The target is human protein FAM3B.

Target sequence: ELIPDAPLSSAAYSIRSIGERPVLKAPVPKRQKCDHWTPCPSDTYAYRLLSGGGRSKYAKICFEDNLLMGEQLGNVARGINIAIVNYVTGNVTATRCFDMYEGDNSGPMTKFIQSAAPKSLLFMVTYDDGSTRLNNDAKNAIEALGSKEIRNMKFRSSWVFIAAKGLELPSEIQREKINHSDAKNNRYSGWPAEIQIEGCIPKERS

Starting minibinder sequence: GLSKKEIAFLKFLLDNGAMSDLFMNYEDLPEGFKEEAIKEAGISEEELQEIYEKKDDLIGDLSEEEAIEKFKEEVRQ

The predicted pose of the binder on its target:
């Protein structure tokens, strides 16, 4: 009697196991903090930022084991969505969304960014459009945090960004991505394509 | 129909709750994701790239939830 080598999906085979089941074990978790596929070192904070995509996919901000902003929390909206984390404790201190398509929200967003205390991490993601009402003062504030792409924002660009106040992040930390919406460069006929960054931020040594 | 490599990859996504990664651009996928997909689905990196080049044919206008439901049935076949 021949038994396939592999279980169901691979249908491969070998032979000898037809009359034997594999030993059943609890699955080894493959997904780590913030859905990383590789665990972060124990002396780091995991993060993952996802922009919105298409018409319906909401942006997400995840830090360690915590969704800080996302659809199920009801705290993501069109525009730029920002979470602030205390770097020393790892605790979220504030989250806000700022509609950048309609209304006058660049001033409030600038003040929110400027209110972050020293030793804060700031995580920013777009959903739908982060550009139409984005004014120069807000661009200046975000540029001062080290953004290299905020002045390149266009209608429905996808943008994700990590900044730190009062501390330096290692250069290998993936901090910013942008993607422009258009029919030539993404599949959503002018709506944003999903982009992401993820990584492991070293904790402060003591 | 779906090719054998597409079926294997879609099953990998379903088994790992990773359908959202199908909606990402290939260049934005984490290396750990690519490594696990190649290993578990038994496909090459070139095959993974080919799937992503044509993924709009697979997902069309489906939402993530709709894609999960559609592909659960198709992978069973």
């Amino acid at each position: 009697e021949l038994i396939p080598d592999a279980p169901l999906s691979s249908a491969a085979y070998s032979i000898r196991s037809i009359g034997e089941r594999p030993v059943l074990k609890a699955p080894v978790p493959k997904r780590q903090k913030c859905d990383h596929w590789t665990p972060c070192p124990s002396d780091t904070y995991a993060y993952r930022l996802l922009s919105g995509g298409g018409r319906s996919k909401y942006a997400k901000i995840c830090f360690e084991d915590n969704l800080l902003m996302g659809e199920q929390l009801g705290n993501v909206a069109r525009g730029i969505n920002i979470a602030i984390v205390n770097y020393v404790t790892g605790n979220v201190t504030a989250t806000r969304c700022f509609d950048m398509y309609e209304g006058d929200n660049s001033g409030p967003m600038t003040k929110f960014i400027q209110s972050a205390a020293p030793k804060s991490l700031l995580f920013m993601v777009t959903y739908d459009d982060g550009s139409t009402r984005l004014n120069n003062d807000a661009k200046n504030a975000i540029e001062a945090l080290g953004s290299k792409e905020i002045r390149n924002m266009k209608f429905r660009s996808s943008w994700v960004f990590i900044a730190a106040k009062g501390l330096e992040l290692p250069s290998e930390i993936q901090r910013e991505k942008i993607n422009h919406s258009d029919a030539k460069n993404n599949r959503y006929s002018g709506w944003p394509a999903e982009i992401q960054i993820e990584g492991c931020i070293p904790k402060e040594r003591s | 129909g779906l090719s054998k490599k597409e079926i294997a990859f879609l099953k990998f996504l379903l088994d790992n709750g990773a359908m959202s990664d199908l909606f990402m651009n290939y260049e934005d996928l984490p290396e750990g994701f690519k490594e696990e997909a190649i290993k578990e689905a038994g496909i090459s990196e070139e095959e993974l790239q080919e799937i992503y080049e044509k993924k709009d044919d697979l997902i069309g206008d489906l939402s993530e939830e709709e894609a999960i439901e559609k592909f659960k049935e198709e992978v069973r076949q």

All structures and binding effects described here are computed predictions, not laboratory measurements.

## Mutant 1: M24L

Is complex formation predicted to be favoured or disfavoured by the binder mutation M24L?

Result: Favoured. In a binder loop, M24 rests against target L50, E194 and Q196. Leucine trades L50 for target I195, while binder D28 and P30 lose their contacts with target I195 and Q196 in the case of D28, and Q196 in the case of P30. The branched side chain may fit this patch more comfortably than methionine. M24L becomes the incumbent, the best design so far and the basis for subsequent mutation.

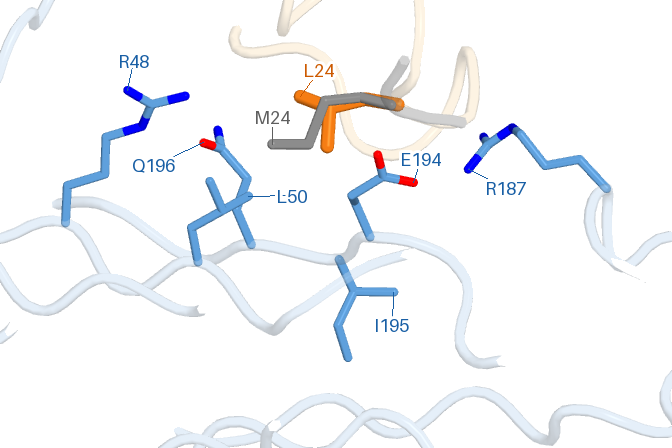
M24L beside target L50, E194, I195 and Q196, with the old side chain gray, the new one orange and target residues blue. In every panel, a dashed line is a polar contact in that particular model; some don't hold up in repeat predictions, and the text doesn't count them.

## Mutant 2: N16Y

Does N16Y raise, lower or preserve predicted binding?

Result: Lowers it. N16, in the binder's first helix, touches target W37 and makes a backbone hydrogen bond to target R31. Tyrosine keeps both and also reaches target P29, so the contacts do not explain the decline. The incumbent stays.

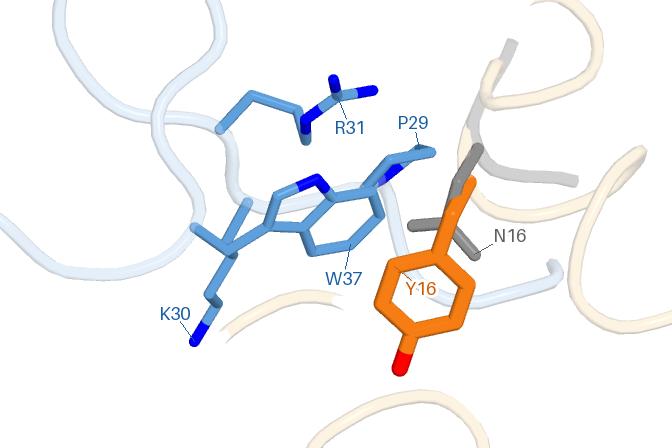
N16Y with target P29, K30, R31 and W37.

## Mutant 3: F12L

Is F12L a neutral change as far as modelled binding goes?

Result: Yes, roughly neutral. F12 in the first helix lies against target W37, whereas the smaller leucine makes no lasting contact. Elsewhere, binder D21 gains a hydrogen bond to W37, which may compensate. The mutation is not carried forward.

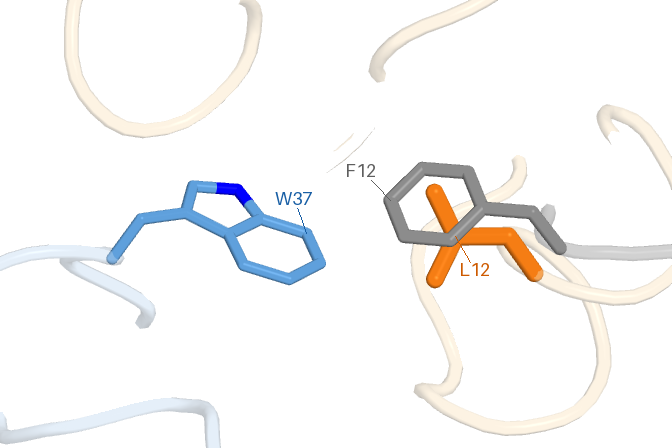
F12L with target W37.

## Mutant 4: E40Y

Is binding expected to be tighter or looser after E40Y?

Result: Looser. E40, in the third helix, forms a salt bridge with target K30. Uncharged tyrosine leans on target V28 instead, and this nonpolar contact probably does not repay the lost charge pair. The incumbent keeps E40.

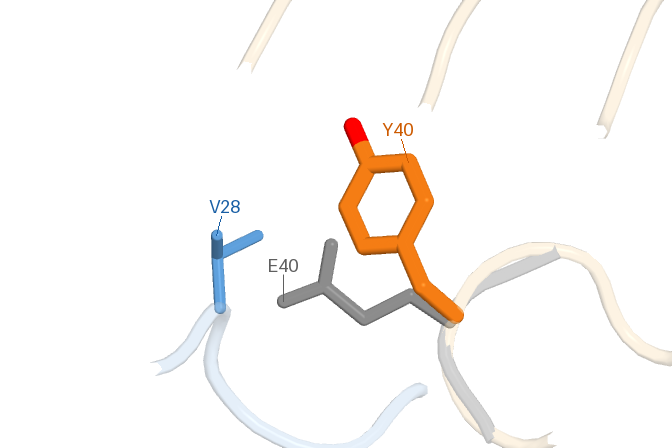
E40Y near target V28, with the old binder laid onto the new pose.

## Mutant 5: L24W

Is the L24W mutant worth pursuing for binding?

Result: No, it is predicted to bind far worse. Tryptophan retains the loop leucine's contacts with target E194, I195 and Q196 and adds target L50. The contacts alone do not account for so large a drop, though the bulky, rigid ring may be hard to accommodate. L24 stays.

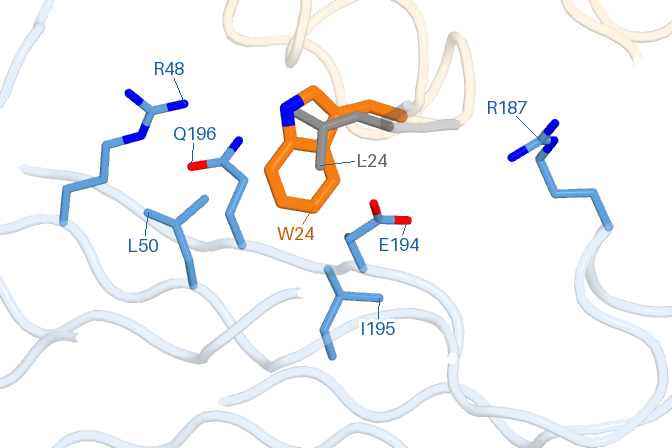
L24W with target L50, E194, I195 and Q196.

## Mutant 6: P30R and E36I

What do P30R and E36I together do to predicted affinity?

Result: They leave it about unchanged. The binder's loop residue P30 touches target E198. Arginine there forms salt bridges with target D35 and E198, but also approaches the target's positive R31 and R48. In the third helix, isoleucine keeps E36's contact with target W37 and adds target T38.

The binder shifts, and its L24 loses touch with target I195 and Q196. Gains and costs may cancel, but the mutations cannot be judged separately. Neither is kept.

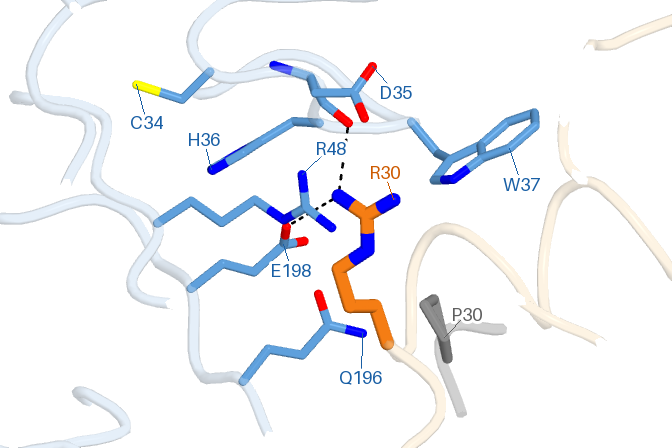
P30R with target D35, W37, R48, Q196 and E198.

## Mutant 7: F23D

Does F23D favour or disfavour complex formation in the predictions?

Result: It strongly favours it. F23, in the second helix, only grazes target R187, Y188 and E194. Aspartate forms a salt bridge with target K57, despite lying near the target's negative E194.

The binder repositions, gaining hydrogen bonds from its G17 backbone, S20 and D21 to target R31, R48 and W37, respectively, while binder E64 gives up its own bridge to K57. The benefit plausibly comes from both the new pose and the replacement of an underused ring in charged surroundings. The incumbent now carries M24L and F23D.

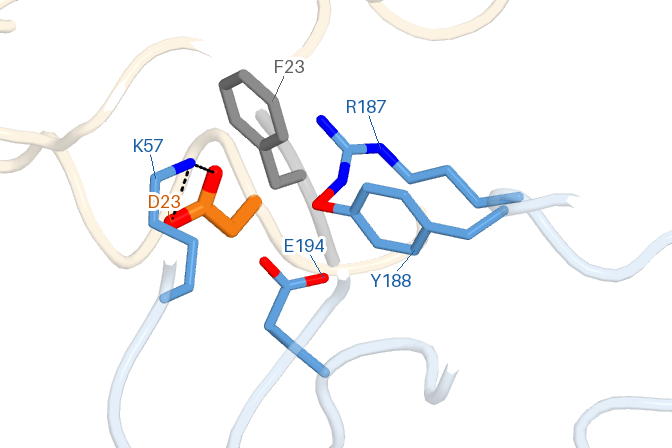
F23D with target K57, R187, Y188 and E194.

## Mutant 8: K55M

Is computed binding raised, lowered or preserved by K55M?

Result: Lowered, by a lot. K55, in the fourth helix, sits against target R187, positive beside positive. Methionine keeps the contact and removes the apparent repulsion. However, binder D21 and P30 stop packing against target W37, and binder D61 loses a salt bridge to target R55. These distant losses may outweigh new contacts with target K25 and A26. The incumbent is unchanged.

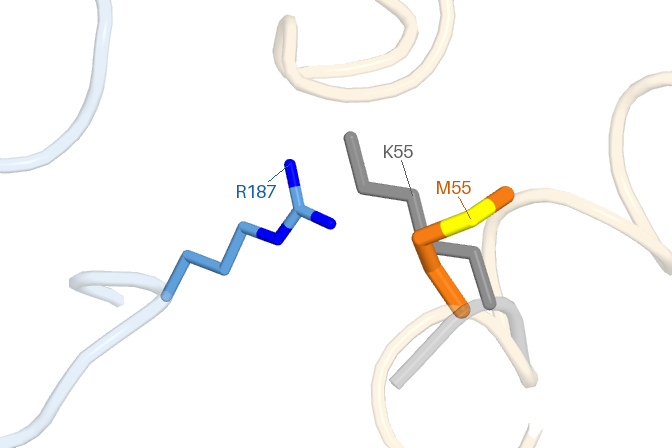
K55M with target R187.

## Mutant 9: F33V

Is F33V neutral for predicted binding?

Result: No, it is detrimental. Both phenylalanine and valine reach target W37 from the third helix, but the small valine probably covers the tryptophan ring less well. The backbone hydrogen bond from binder G17 to target R31 also disappears. F33 is retained.

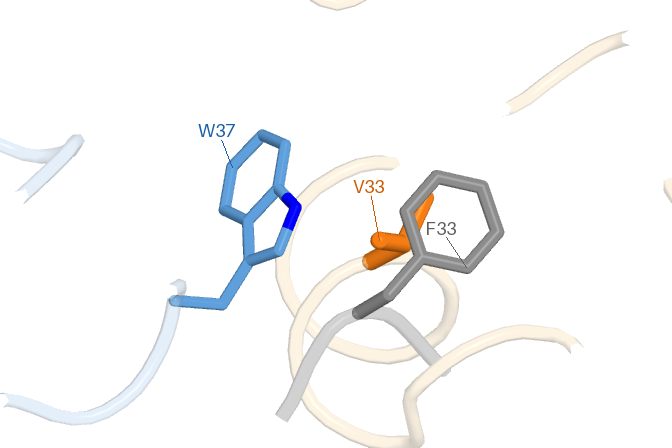
F33V with target W37.

## Mutant 10: P30A

Tighter or looser modelled binding after P30A?

Result: Much looser. In the incumbent, P30 rests on target W37, which alanine hardly reaches. The binder moves, losing hydrogen bonds from its N16 and G17 to target R31 and from its S20 to target R48. Proline may supply both packing and loop shape, although mutant 6 tolerates arginine here in a different background. P30 stays.

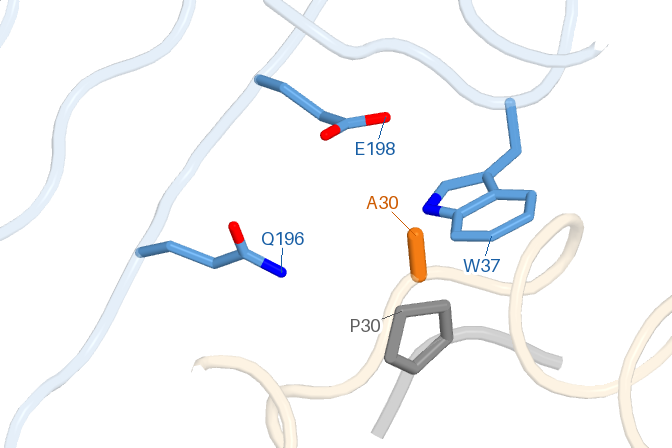
P30A with target W37, Q196 and E198.

## Mutant 11: D28R

Does D28R merit pursuing for binding?

Result: No, its predicted binding is far worse. The binder's loop residue D28 forms a salt bridge with target K177. Reversing the charge would be expected to turn attraction into repulsion, but the mutant cannot be placed reliably on the target, so its contacts are unknown. The incumbent stands.

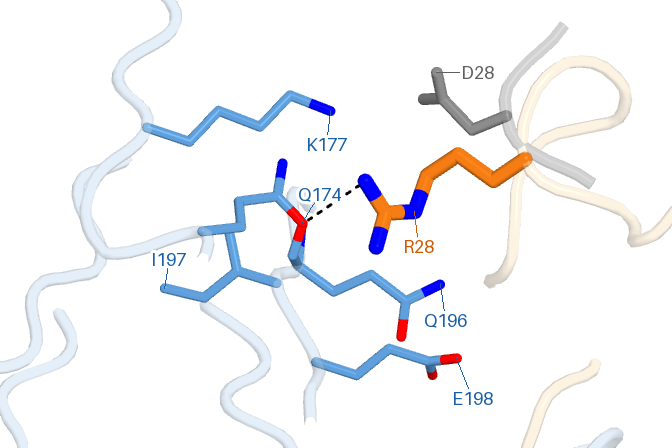
D28R near target K177, Q196 and E198, with the old binder laid onto the new pose.

## Mutant 12: D21P

What does D21P do to computed affinity for the target?

Result: Lowers it sharply. D21, in the second helix, forms a salt bridge with target R31 and both touches and hydrogen-bonds to target W37. Proline cannot make those polar interactions and may also distort the helix. No dependable arrangement of the complex emerges to distinguish these explanations. D21 is kept.

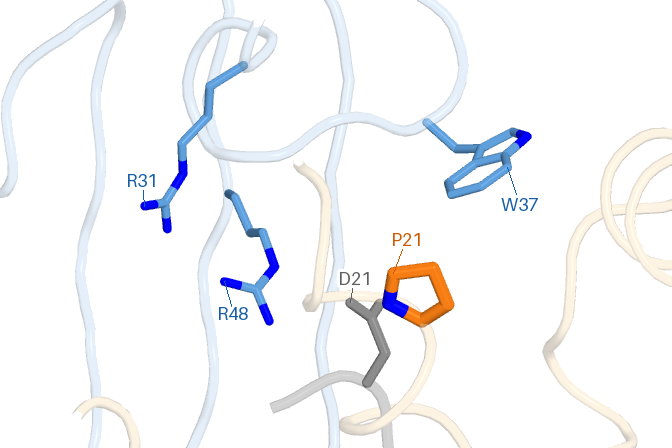
D21P with target R31, W37 and R48.

## Mutant 13: D23R and L24R

Is predicted complex formation favoured or disfavoured by D23R with L24R?

Result: Favoured. At binder position 23, arginine gives up aspartate's salt bridge to target K57 but pairs with target E194, formerly a like-charged neighbour. It also lies against target L50 and hydrogen-bonds to the backbone of target K57 and Y58. At position 24, arginine leaves leucine's patch to form a salt bridge with target E198 and a hydrogen bond to the target D35 backbone, though it comes near target R48.

The pose changes, and binder S20 gains a hydrogen bond to target K60. Long, positive side chains seem to suit these acidic residues, but neither mutation can take the credit alone. Both enter the incumbent.

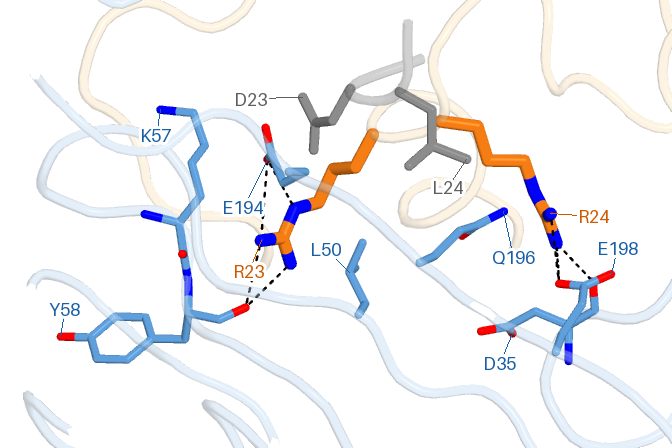
D23R and L24R with target D35, L50, K57, Y58, E194 and E198.

## Mutant 14: S20Y and F33L

Do S20Y and F33L together raise, lower or preserve expected binding?

Result: They lower it greatly. S20, in the second helix, hydrogen-bonds to target R48 and K60. The much larger tyrosine instead meets target L2, P4 and R31, while binder G17, A18 and D21 lose interactions with R31. Leucine at binder position 33 still touches target W37. Disruption of the polar network is a plausible cause, but F33L may contribute too. Neither is adopted.

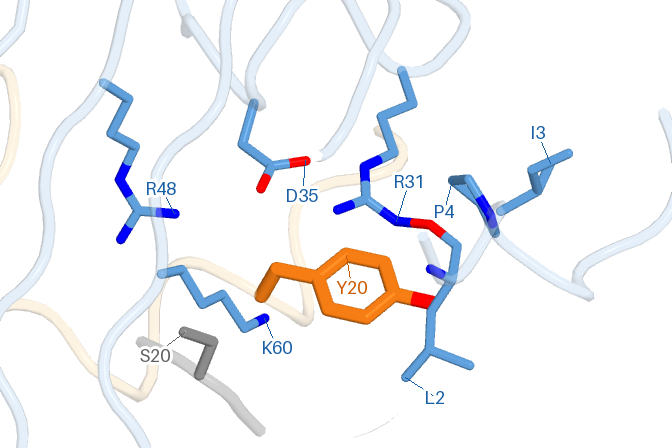
S20Y with target L2, P4, R31, R48 and K60.

## Mutant 15: R24H

Is R24H a neutral change for modelled binding?

Result: No, it is highly detrimental. The loop arginine reaches target E198 and the backbone of target D35. Histidine is shorter and mostly uncharged, so it probably cannot sustain these links, though the mutant's position on the target is too uncertain to tell. The incumbent keeps R24.

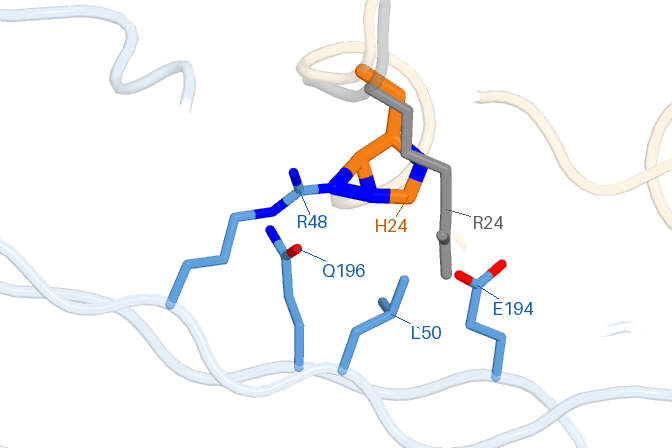
R24H near target R48, L50, E194 and Q196, with the old binder laid onto the new pose.

## The design and its interface

The best design overall is mutant 13, which differs from the start by F23R and M24R. It is predicted to bind far better than the starting design, with a confidently modelled interface.

Final sequence: GLSKKEIAFLKFLLDNGAMSDLRRNYEDLPEGFKEEAIKEAGISEEELQEIYEKKDDLIGDLSEEEAIEKFKEEVRQ

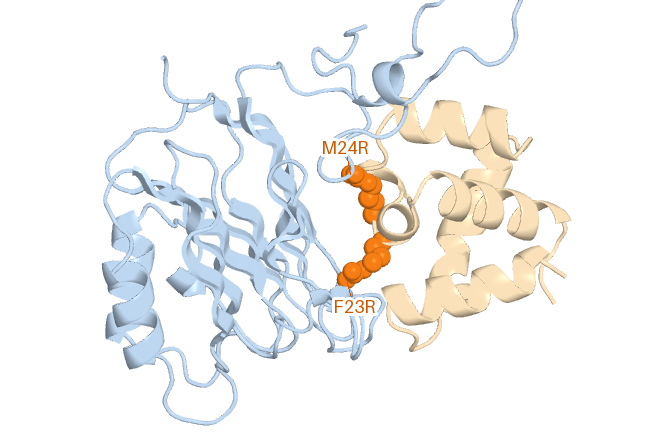
The whole final complex, with the target pale blue, the binder pale orange and the side chains changed by F23R and M24R as orange spheres.

The predictions favour a binder that matches FAM3B's mixed charges locally. Arginines at binder positions 23 and 24 work as a pair, reaching target E194 and E198 and nearby backbone. Acidic binder residues D21, E40, D56 and E64 meet target R31, K30, R187 and K60, respectively, although D56 and E64 are untested by mutation. A small, polar side chain at binder position 20 links target R48 and K60. Against target W37, binder P30 and the aromatic F33 fare better than alanine and valine.

The predictions argue against shrinking those W37 contacts, or placing proline at binder position 21, tryptophan or histidine at 24, or tyrosine at 16 or 40. They also favour keeping binder D28 over arginine and K55 over methionine. An added contact or a removed like-charge pairing is no guarantee of better predicted binding, so each mutation is best judged across the whole interface.